The surface of the target that the binder covered comprised a helical face, the exposed edge of a β-sheet and a largely hydrophobic patch beside that edge. The target was LgtE, a Neisseria glycosyl transferase of lacto-N-neotetraose biosynthesis, and the binder was an 84-residue minibinder. All structures and effects on binding described here were predicted by computation, and none was observed in an experiment.

Target sequence: MPSEELNRAMEELVPGLAKQHLLSEVEKACFMSHVVLWKQALDEGLPYVAVFEDDVLLGENAEKFLAEDAWLEERFAVGTPFIVRLETMFMPIKTETGGIKVCQERVFDLLCSEHWGTAGYIVSCEAMQFFLERFACLPTEKIRPIDWMMFSSSFDKEGMPVYQLNPAVCVQELHYAKFHNQDSTLGSLLESERCEPKKRMKHR

Starting binder sequence: MRRFSVSIAGSGFRIIAVSFPGAGSSVKAIVWGPPPEDIDRDELSPLFLRLLEILLSSSDPDDVERDLEELARSDESVSFRVLR

Backbone model:
């Protein structure tokens, strides 16, 4: 059962989630951890933040990549809604090529298909505001887990771009373990099963 | 629900965290600030890496908060605040 504090946060910011019975307490807490953090960032007037969940492994030179934000200011004009995904789930995705180099051998490309997970991303204040406004009025039956809300093609983001950093700077420990287990025995069969959704095109 | 902030004096970095400890959920944000005028970023790199290690390697949000609080007690350049 959700805690009193979790219930109050939902009632204040995402009242439809409070009434949702299909999501677990853990899923609701994850949802609200992101939402409350976004509200804190907006209350402080922050233009964007990099957000992380627990138990992520950092890739090579991730700390050097994360130490500065000048490349965001060069790429995105003030007032621009955007999300840059920093993590991977090792799943096939479709992107539009032609991204801008942001660090040695890293680019970000426009994401044109679904890529799940909310364990690492950069989000602009305009994007945070968009989600908070939509979630405040969203009917219970339309609410899904937070990564679906942010990254599913089925939730209308009104043209807000989502980018995928390639290669990623982080991965959740659980997904890293799964990827290595898949590589140990049946690579071609496992790759076939990963591509079962017909609209997903390539792994990055 | 807990919220806290960690910062390094004289640097542009802050970290904000939100957790629901009863449900085992925590998220953290890196906030970039203006570059400090006379701080060598190579000198800050080990402390920044240590902050990232604390933030990203624990599965228990209570342990993260405790470790950050301990770091702030042991290093006068690190400030830890509970946010209301």
């Amino acid at each position: 059962m959700p805690s009193e504090e979790l219930n109050r946060a939902m009632e204040e910011l995402v009242p439809g989630l409070a009434k949702q019975h299909l999501l677990s307490e853990v899923e609701k807490a994850c949802f609200m951890s992101h939402v409350v953090l976004w509200k804190q960032a907006l209350d402080e007037g922050l233009p964007y933040v990099a957000v992380f969940e627990d138990d992520v492994l950092l890739g090579e030179n991730a700390e050097k990549f994360l130490a500065e934000d000048a490349w965001l200011e060069e790429r995105f004009a003030v007032g621009t809604p955007f999300i840059v995904r920093l993590e991977t789930m090792f799943m096939p995705i479709k992107t539009e090529t032609g991204g801008i180099k942001v660090c040695q051998e890293r680019v970000f490309d426009l994401l044109c298909s679904e890529h799940w997970g909310t364990a690492g991303y950069i989000v602009s204040c305009e994007a945070m505001q968009f989600f908070l406004e939509r979630f405040a009025c969203l009917p219970t039956e339309k609410i899904r887990p937070i990564d679906w809300m942010m990254f599913s093609s089925s939730f209308d983001k009104e043209g807000m771009p989502v980018y995928q950093l390639n290669p990623a700077v982080c991965v959740q420990e659980l997904h890293y373990a799964k990827f290595h287990n898949q590589d140990s025995t049946l690579g071609s069969l496992l790759e076939s099963e990963r591509c079962e959704p017909k609209k997903r095109m390539k792994h990055r | 629900m807990r919220r806290f902030s960690v910062s390094i004096a004289g640097s542009g970095f802050r970290i904000i965290a939100v957790s629901f400890p009863g449900a085992g959920s925590s998220v953290k944000a890196i906030v970039w600030g203006p570059p400090p005028e006379d701080i060598d970023r190579d000198e800050l790199s080990p402390l920044f890496l240590r902050l990232l290690e604390i933030l990203l390697s624990s599965s228990d949000p209570d342990d993260v908060e405790r470790d950050l609080e301990e770091l702030a007690r042991s290093d006068e350049s690190v400030s830890f605040r509970v946010l209301r």

At the outset, the binder's third strand paired with the sheet edge, its Lys28 and Ile30 making backbone hydrogen bonds to target Phe52 and Ala50. Binder Val18, Phe20 and Val27 lay against the target helix bearing Ser33 and Leu37, while binder Trp32 sat among target Tyr48, Ala50 and Glu68. The binder's first helix presented Phe48, Leu49, Leu52 and Leu56 to the patch around target Leu58, Glu63 and Leu66. Each round applied swaps to the best design so far, the incumbent.

Round 1 introduced Ala23→Tyr and Lys28→Arg, which together were predicted to strengthen binding. In a binder loop, Ala23 had only grazed the target, whereas the tyrosine lay against target Pro2, Ser3, Leu6, Glu25 and Ala29 and hydrogen-bonded to the Ser3 backbone. Arg28 kept the strand pairing with target Phe52 but rested against target Asp54 without the lysine's salt bridge. The added burial may have helped, although neither swap was tested alone. Both were carried forward in the new incumbent.

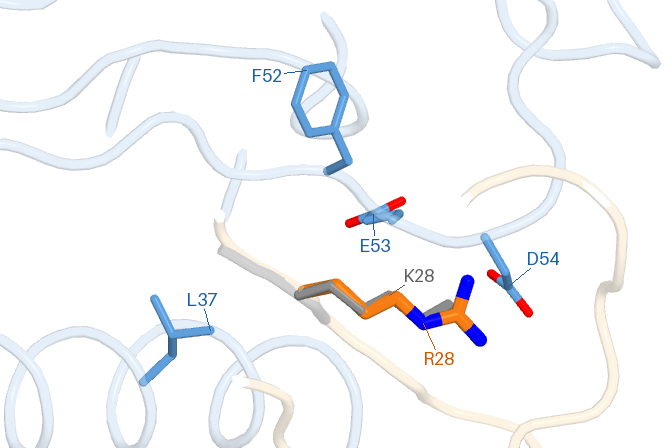
Binder Lys28→Arg beside target Phe52, Glu53 and Asp54, with the old side chain in gray, the new one in orange and target residues in blue. In every panel, a dashed line is a polar contact in that particular model; some don't hold up in repeat predictions, and the text doesn't count them.

In round 2, Gly33→Ile and Ser59→Thr were predicted to weaken binding greatly. Binder position 33 traded a glancing contact with target Asp69 for one with Leu46, and position 59 still only skimmed target Asp54. These small changes did not explain the result. Glycine may have allowed a loop shape that isoleucine resisted, and farther away binder Ser25 lost its hydrogen bonds to target Ala29 and Ser33.

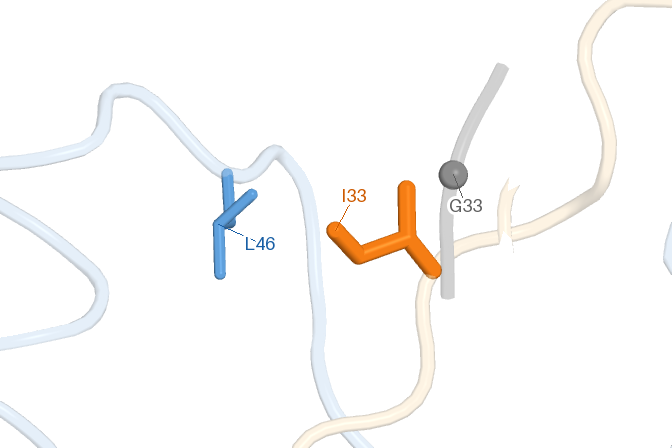
Binder Gly33→Ile near target Leu46, with the old binder superimposed on the new pose.

Round 3 paired Tyr23→His with Ser26→Arg, and predicted binding weakened sharply. The histidine retained most of the tyrosine's contacts, including the hydrogen bond to target Ser3. Arg26, like the serine, merely brushed target Ser33, Glu53 and Asp54, forming no salt bridge with either acid. The contacts offered little explanation, though a long side chain may have fitted poorly at the entrance to the paired strand.

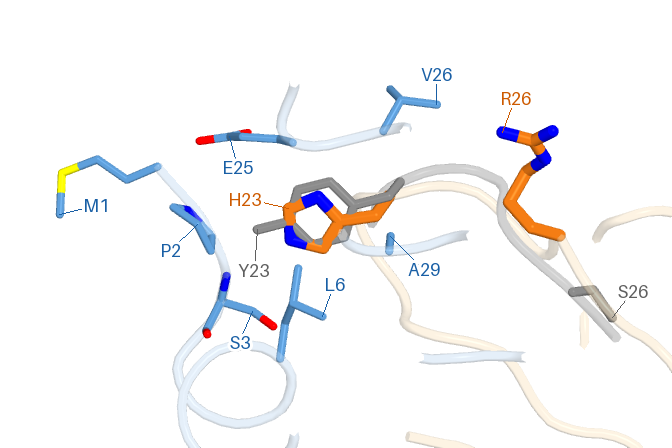
Binder Tyr23→His and Ser26→Arg, shown with target Pro2, Ser3, Leu6, Glu25 and Ala29.

The swaps of round 4, Tyr23→Phe and Leu56→Val, were predicted to weaken binding. Phenylalanine preserved the ring's packing but lacked the hydroxyl to bond with target Ser3. On the binder helix, Leu56 had reached target Phe52, Val56 and Leu58, and the shorter valine reached only Leu58. Either the missing bond or the thinner hydrophobic cover could have been responsible.

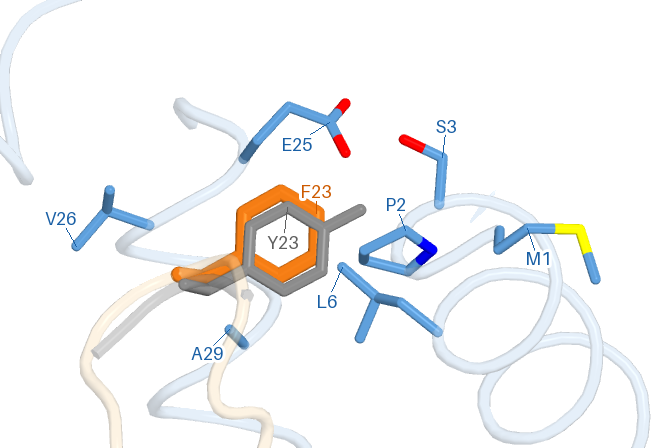
Binder Tyr23→Phe among target Pro2, Ser3, Leu6, Glu25 and Ala29.

Round 5 tested Ile16→Phe with Tyr23→Ser and gave weaker predicted binding. On the binder's second strand, Ile16 had touched target Gln40, and the phenylalanine extended this to Leu37, Ala41 and Leu46. Ser23 gave up the tyrosine's packing and hydrogen bond, and nearby binder Ser25 lost its bonds to the target helix. The loop's losses may have outweighed the ring's gains, or the ring itself may have crowded the interface.

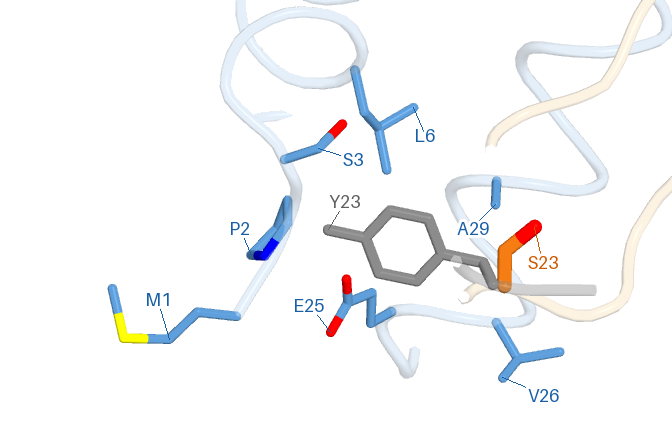
Binder Tyr23→Ser with target Ser3, Leu6, Val26 and Ala29.

With Val27→Ala and Arg41→Lys, round 6 was predicted to weaken binding severely. Val27 had pointed from the paired strand toward target Ser33, His34 and Leu37, and alanine fell short of Leu37. Lys41, on the binder helix, kept the arginine's salt bridge to target Glu68. Lost hydrophobic filling at position 27 therefore seemed the likelier cause, although that swap was not isolated and binder Ser25 again lost its hydrogen bonds.

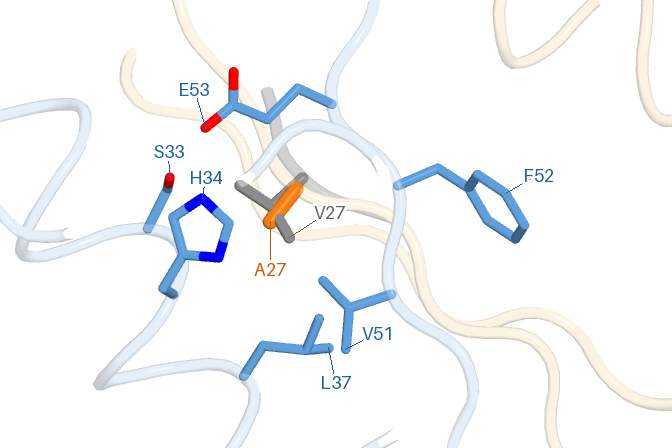
Binder Val27→Ala facing target Ser33, His34 and Leu37.

Round 7 combined Tyr23→Thr and Asp60→Lys, leaving predicted binding essentially unchanged. Threonine stayed against target Glu25 and Ala29 but no longer reached Pro2, Ser3 or Leu6. Binder loop position 60 made no lasting target contact with either charge. Unless the swaps offset each other, the tyrosine's reach toward the target's N-terminus was dispensable. The incumbent was retained.

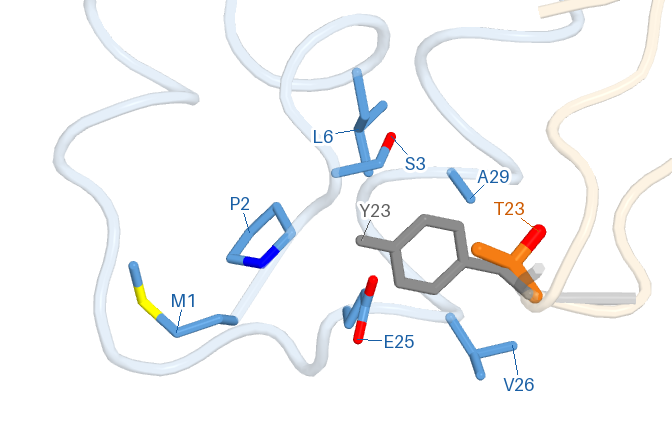
Binder Tyr23→Thr beside target Pro2, Ser3, Leu6, Glu25 and Ala29.

In round 8, Val18→Ala and Ala29→Glu weakened binding in the prediction. Shortening binder Val18, on the second strand, preserved its contact with target Leu37 but removed that with Val36. Binder Ala29 had nestled among target Leu37, Val49 and Val51, and the glutamate lost Val51 while bringing a charge into these nonpolar surroundings. Reduced packing and the cost of stripping water from a carboxylate were both plausible causes.

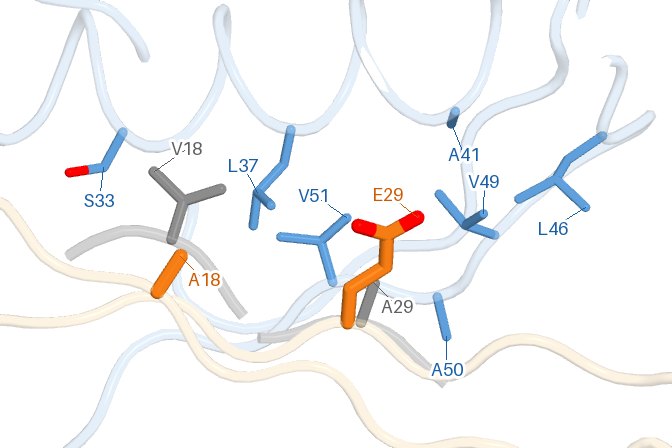
Binder Ala29→Glu and Val18→Ala with target Leu37, Val49 and Val51.

Round 9 brought Ser25→Val and Arg28→His, with no appreciable change in predicted binding. Valine exchanged the serine's hydrogen bonds to target Ala29 and Ser33 for packing against Cys30, and binder Ser26 gained a backbone hydrogen bond with target Asp54. His28, like the arginine, paired with target Phe52 and leaned on Asp54. Gains and losses appeared to balance, and neither swap was adopted in this round.

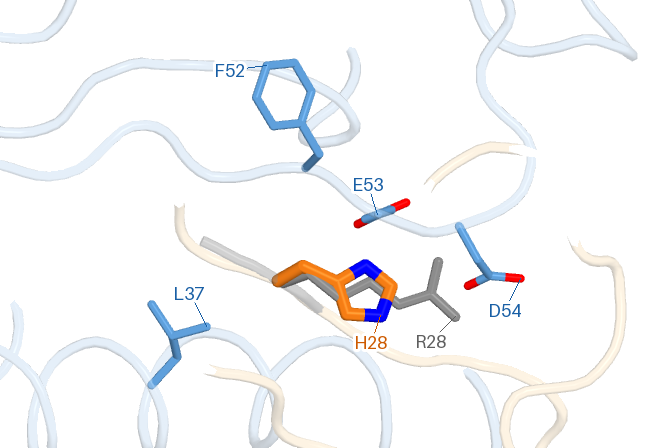
Binder Arg28→His next to target Phe52, Glu53 and Asp54.

For Arg14→Phe and Ala29→Leu in round 10, the prediction was a large weakening of binding. On the binder's second strand, Arg14 had formed a salt bridge with target Glu44, which the phenylalanine replaced with a contact to Leu46. Leu29 kept target Leu37 and Val51 but left Val49 for Ser33 and His34, while binder Ser25 lost its hold on the target helix. The leucine may have been too bulky for its space, though the lost charge pair could also have mattered.

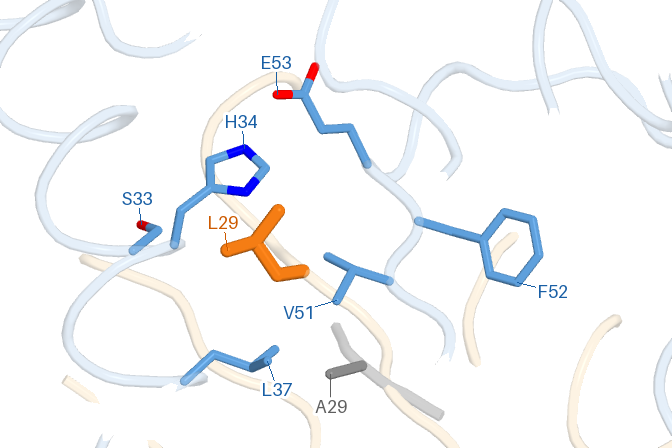
Binder Ala29→Leu near target Ser33, His34, Leu37 and Val51, with the old binder superimposed on the new pose.

Round 11 made the swaps Tyr23→Leu and Ser25→Leu, which were predicted to weaken binding. Leu23 kept only target Glu25 and Ala29, and Leu25 touched target Cys30 in place of the serine's hydrogen bonds. Similar patterns had been tolerated with Thr23 and Val25, so these contacts alone did not account for the outcome. Binder Phe20 and Leu56 also parted from target Ser33 and Phe52, respectively, perhaps because the leucines shifted the binder's seating.

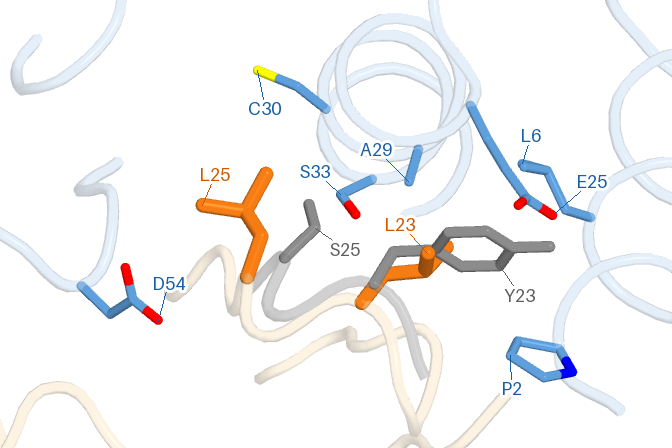
Binder Tyr23→Leu and Ser25→Leu with target Glu25, Ala29, Cys30 and Ser33.

In round 12, Tyr23→Phe and Pro36→Val left predicted binding about where it was. The phenylalanine again packed like tyrosine without the bond to target Ser3, and binder loop position 36 had no persistent target contact before or after. The hydroxyl thus seemed to matter little, which pointed to Leu56→Val as the probable liability in round 4. The incumbent stood.

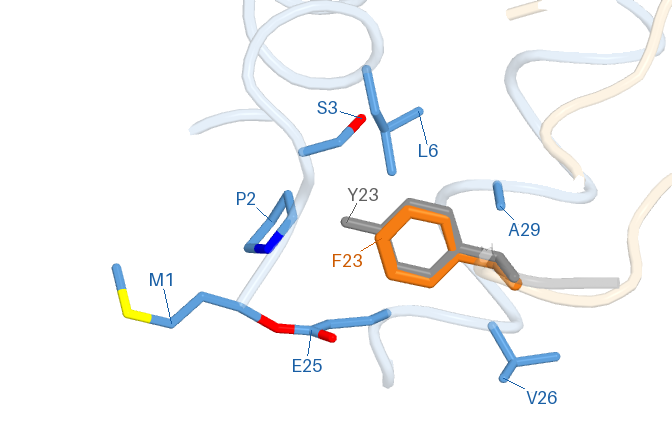
Binder Tyr23→Phe alongside target Pro2, Ser3, Leu6, Glu25 and Ala29.

Round 13 joined Phe48→Ile to Leu83→Arg, and the predicted effect on binding was neutral. On the binder helix, isoleucine kept the ring's contact with target Ala67 but lost Leu66, which binder Leu52 now touched, possibly in compensation. Near the binder's C-terminus, Leu83 had rested on target Gln40, whereas the arginine found no stable partner. Neither swap was carried forward.

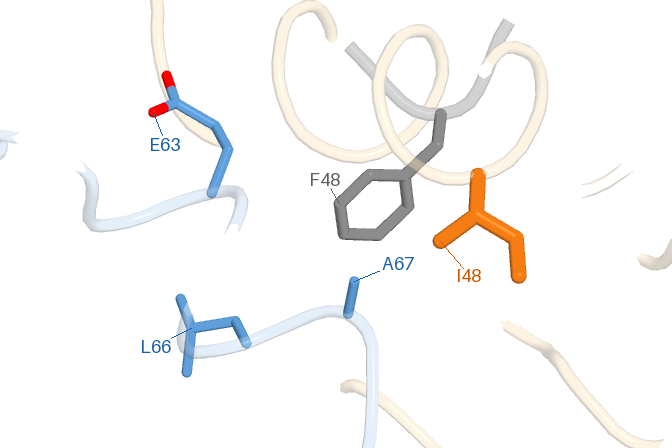
Binder Phe48→Ile opposite target Glu63, Leu66 and Ala67.

Arg28→Leu and Leu52→Arg, in round 14, were predicted to weaken binding. Leu28 maintained the backbone pairing with target Phe52 but lost touch with Asp54. Binder Leu52 had lain against target Glu63, and its replacement hydrogen-bonded to the backbone of target Val56 while approaching target Arg204. Repulsion between the arginines may have outweighed the new bond, although the loss at position 28 could have contributed.

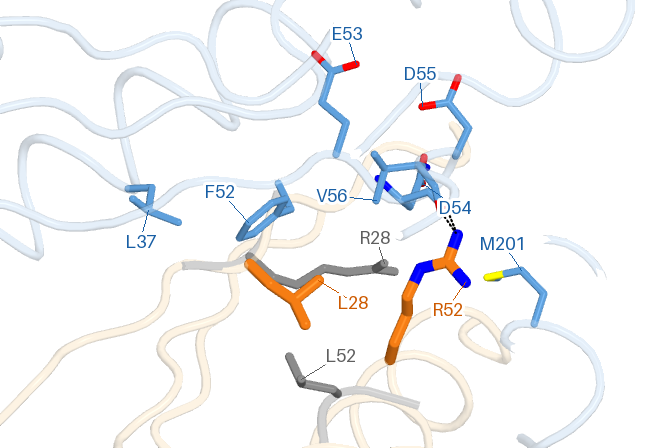
Binder Arg28→Leu and Leu52→Arg with target Phe52, Asp54, Val56 and Met201.

Round 15 tried Asp42→Pro and Asp60→Phe, which made little difference to predicted binding. Asp42, early in the binder helix, had just brushed target Lys64, and the proline made no lasting contact. Proline is often tolerated in the first turn of a helix, which may have applied here. Binder position 60 again stayed clear of the target, and the incumbent remained.

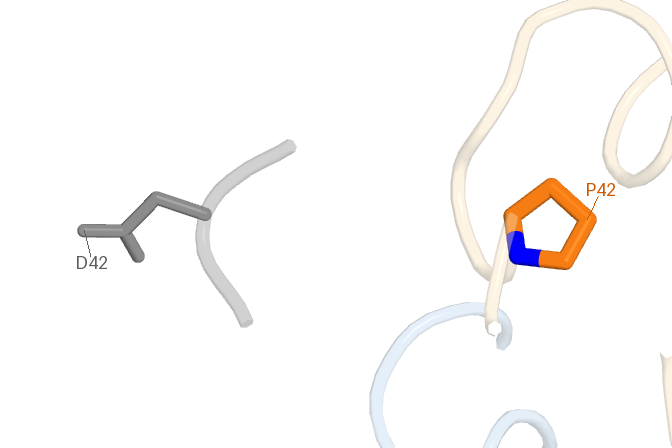
Binder Asp42→Pro, with the old binder superimposed on the new pose and no target residue near enough to be drawn.

Round 16 combined Ser25→Val with Arg28→Trp and was predicted to strengthen binding. As in round 9, Val25 traded the serine's hydrogen bonds for contact with target Cys30, and binder Ser26 paired with the backbone of target Asp54. Trp28 kept the backbone bond to target Phe52 and also packed against that residue, where the arginine had leaned on Asp54. This design differed from that of round 9 only at position 28, which isolated an advantage of tryptophan over histidine, plausibly because the larger ring covered the hydrophobic Phe52. Both swaps entered the new incumbent.

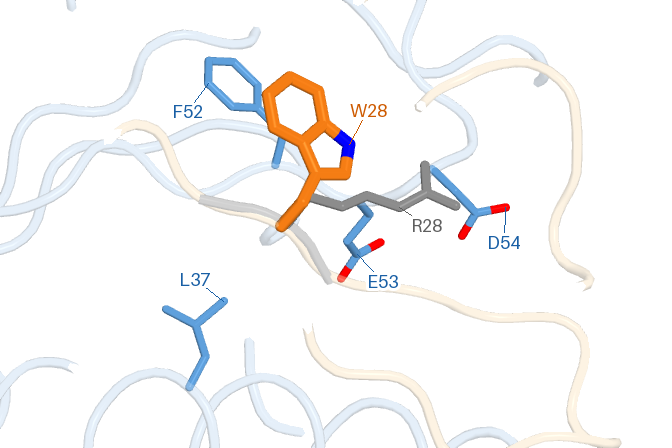
Binder Arg28→Trp beside target Phe52, Glu53 and Asp54.

In round 17, Val27→Arg and Trp28→Lys were predicted to weaken binding substantially. Val27 had contacted target Ser33 and His34. The arginine hydrogen-bonded to both, reached Cys30 and Leu37, and formed a salt bridge with target Glu53. Lys28 kept the strand pairing but lost the packing against target Phe52. The new polar contacts may not have repaid the cost of enclosing a large charged group, though removal of the tryptophan confounded that reading.

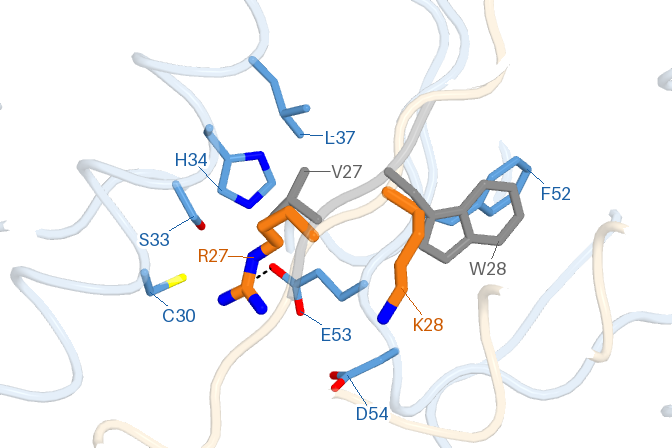
Binder Val27→Arg and Trp28→Lys among target Ser33, His34, Phe52 and Glu53.

Round 18 paired Trp28→Lys with Phe48→Val, and predicted binding weakened. Lysine restored the original salt bridge to target Asp54 but gave up the ring contact with Phe52, and binder Ser26 lost its backbone pairing with Asp54. Phe48 had covered target Glu63, Leu66 and Ala67, of which valine reached only Ala67. The salt bridge apparently could not make up for the loss of both aromatic side chains, and the incumbent was kept.

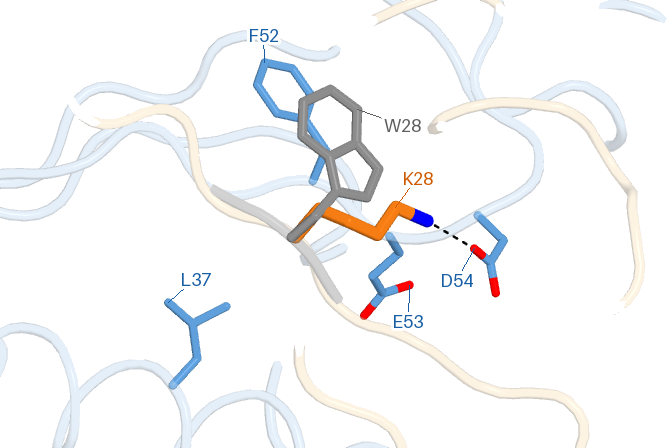
Binder Trp28→Lys next to target Phe52, Glu53 and Asp54.

The best design overall was that of round 16. It differed from the start by Ala23→Tyr, Ser25→Val and Lys28→Trp, had a confidently modelled interface and was predicted to bind far more strongly than the starting binder.

Final binder sequence: MRRFSVSIAGSGFRIIAVSFPGYGVSVWAIVWGPPPEDIDRDELSPLFLRLLEILLSSSDPDDVERDLEELARSDESVSFRVLR

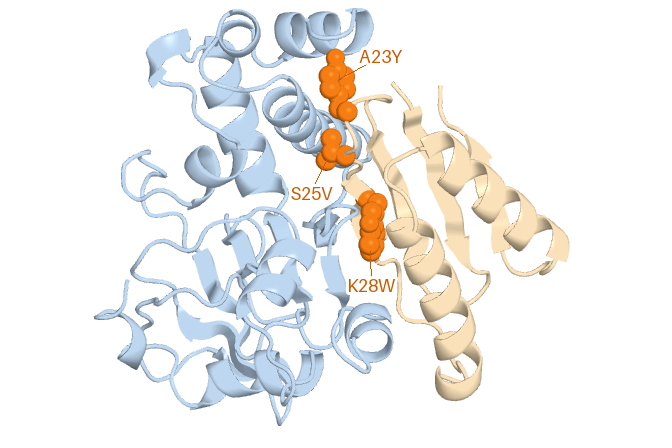
The whole final complex, with the target in pale blue, the binder in pale orange and the side chains that differ from the start as orange spheres.

Taken together, the predictions favored a binder that paired its backbone at positions 26, 28 and 30 with target Asp54, Phe52 and Ala50, and laid a large aromatic side chain from position 28 on Phe52. Toward the target helix, they favored compact nonpolar residues, with valine at binder positions 18 and 27 and alanine at 29. Leucines at binder positions 52 and 56 suited the patch around target Leu58. The best design also kept the salt bridge from binder Arg14 to target Glu44 and the broad contacts of binder Phe20 and Trp32, two residues that were never varied. There was more latitude at binder position 23, which accepted tyrosine, phenylalanine or threonine, at 25, which accepted serine or valine, and at 48, which accepted phenylalanine or isoleucine. The swaps at binder positions 36, 42, 60 and 83 appeared to matter little.

The predictions disfavored designs with charged or bulky side chains at binder positions 27 and 29, arginine at 26 or 52, isoleucine in place of Gly33, or shortened hydrophobic side chains at 18, 27 and 56. Because the swaps came in pairs, most of these preferences remained inferences, and the best supported was that for tryptophan at position 28.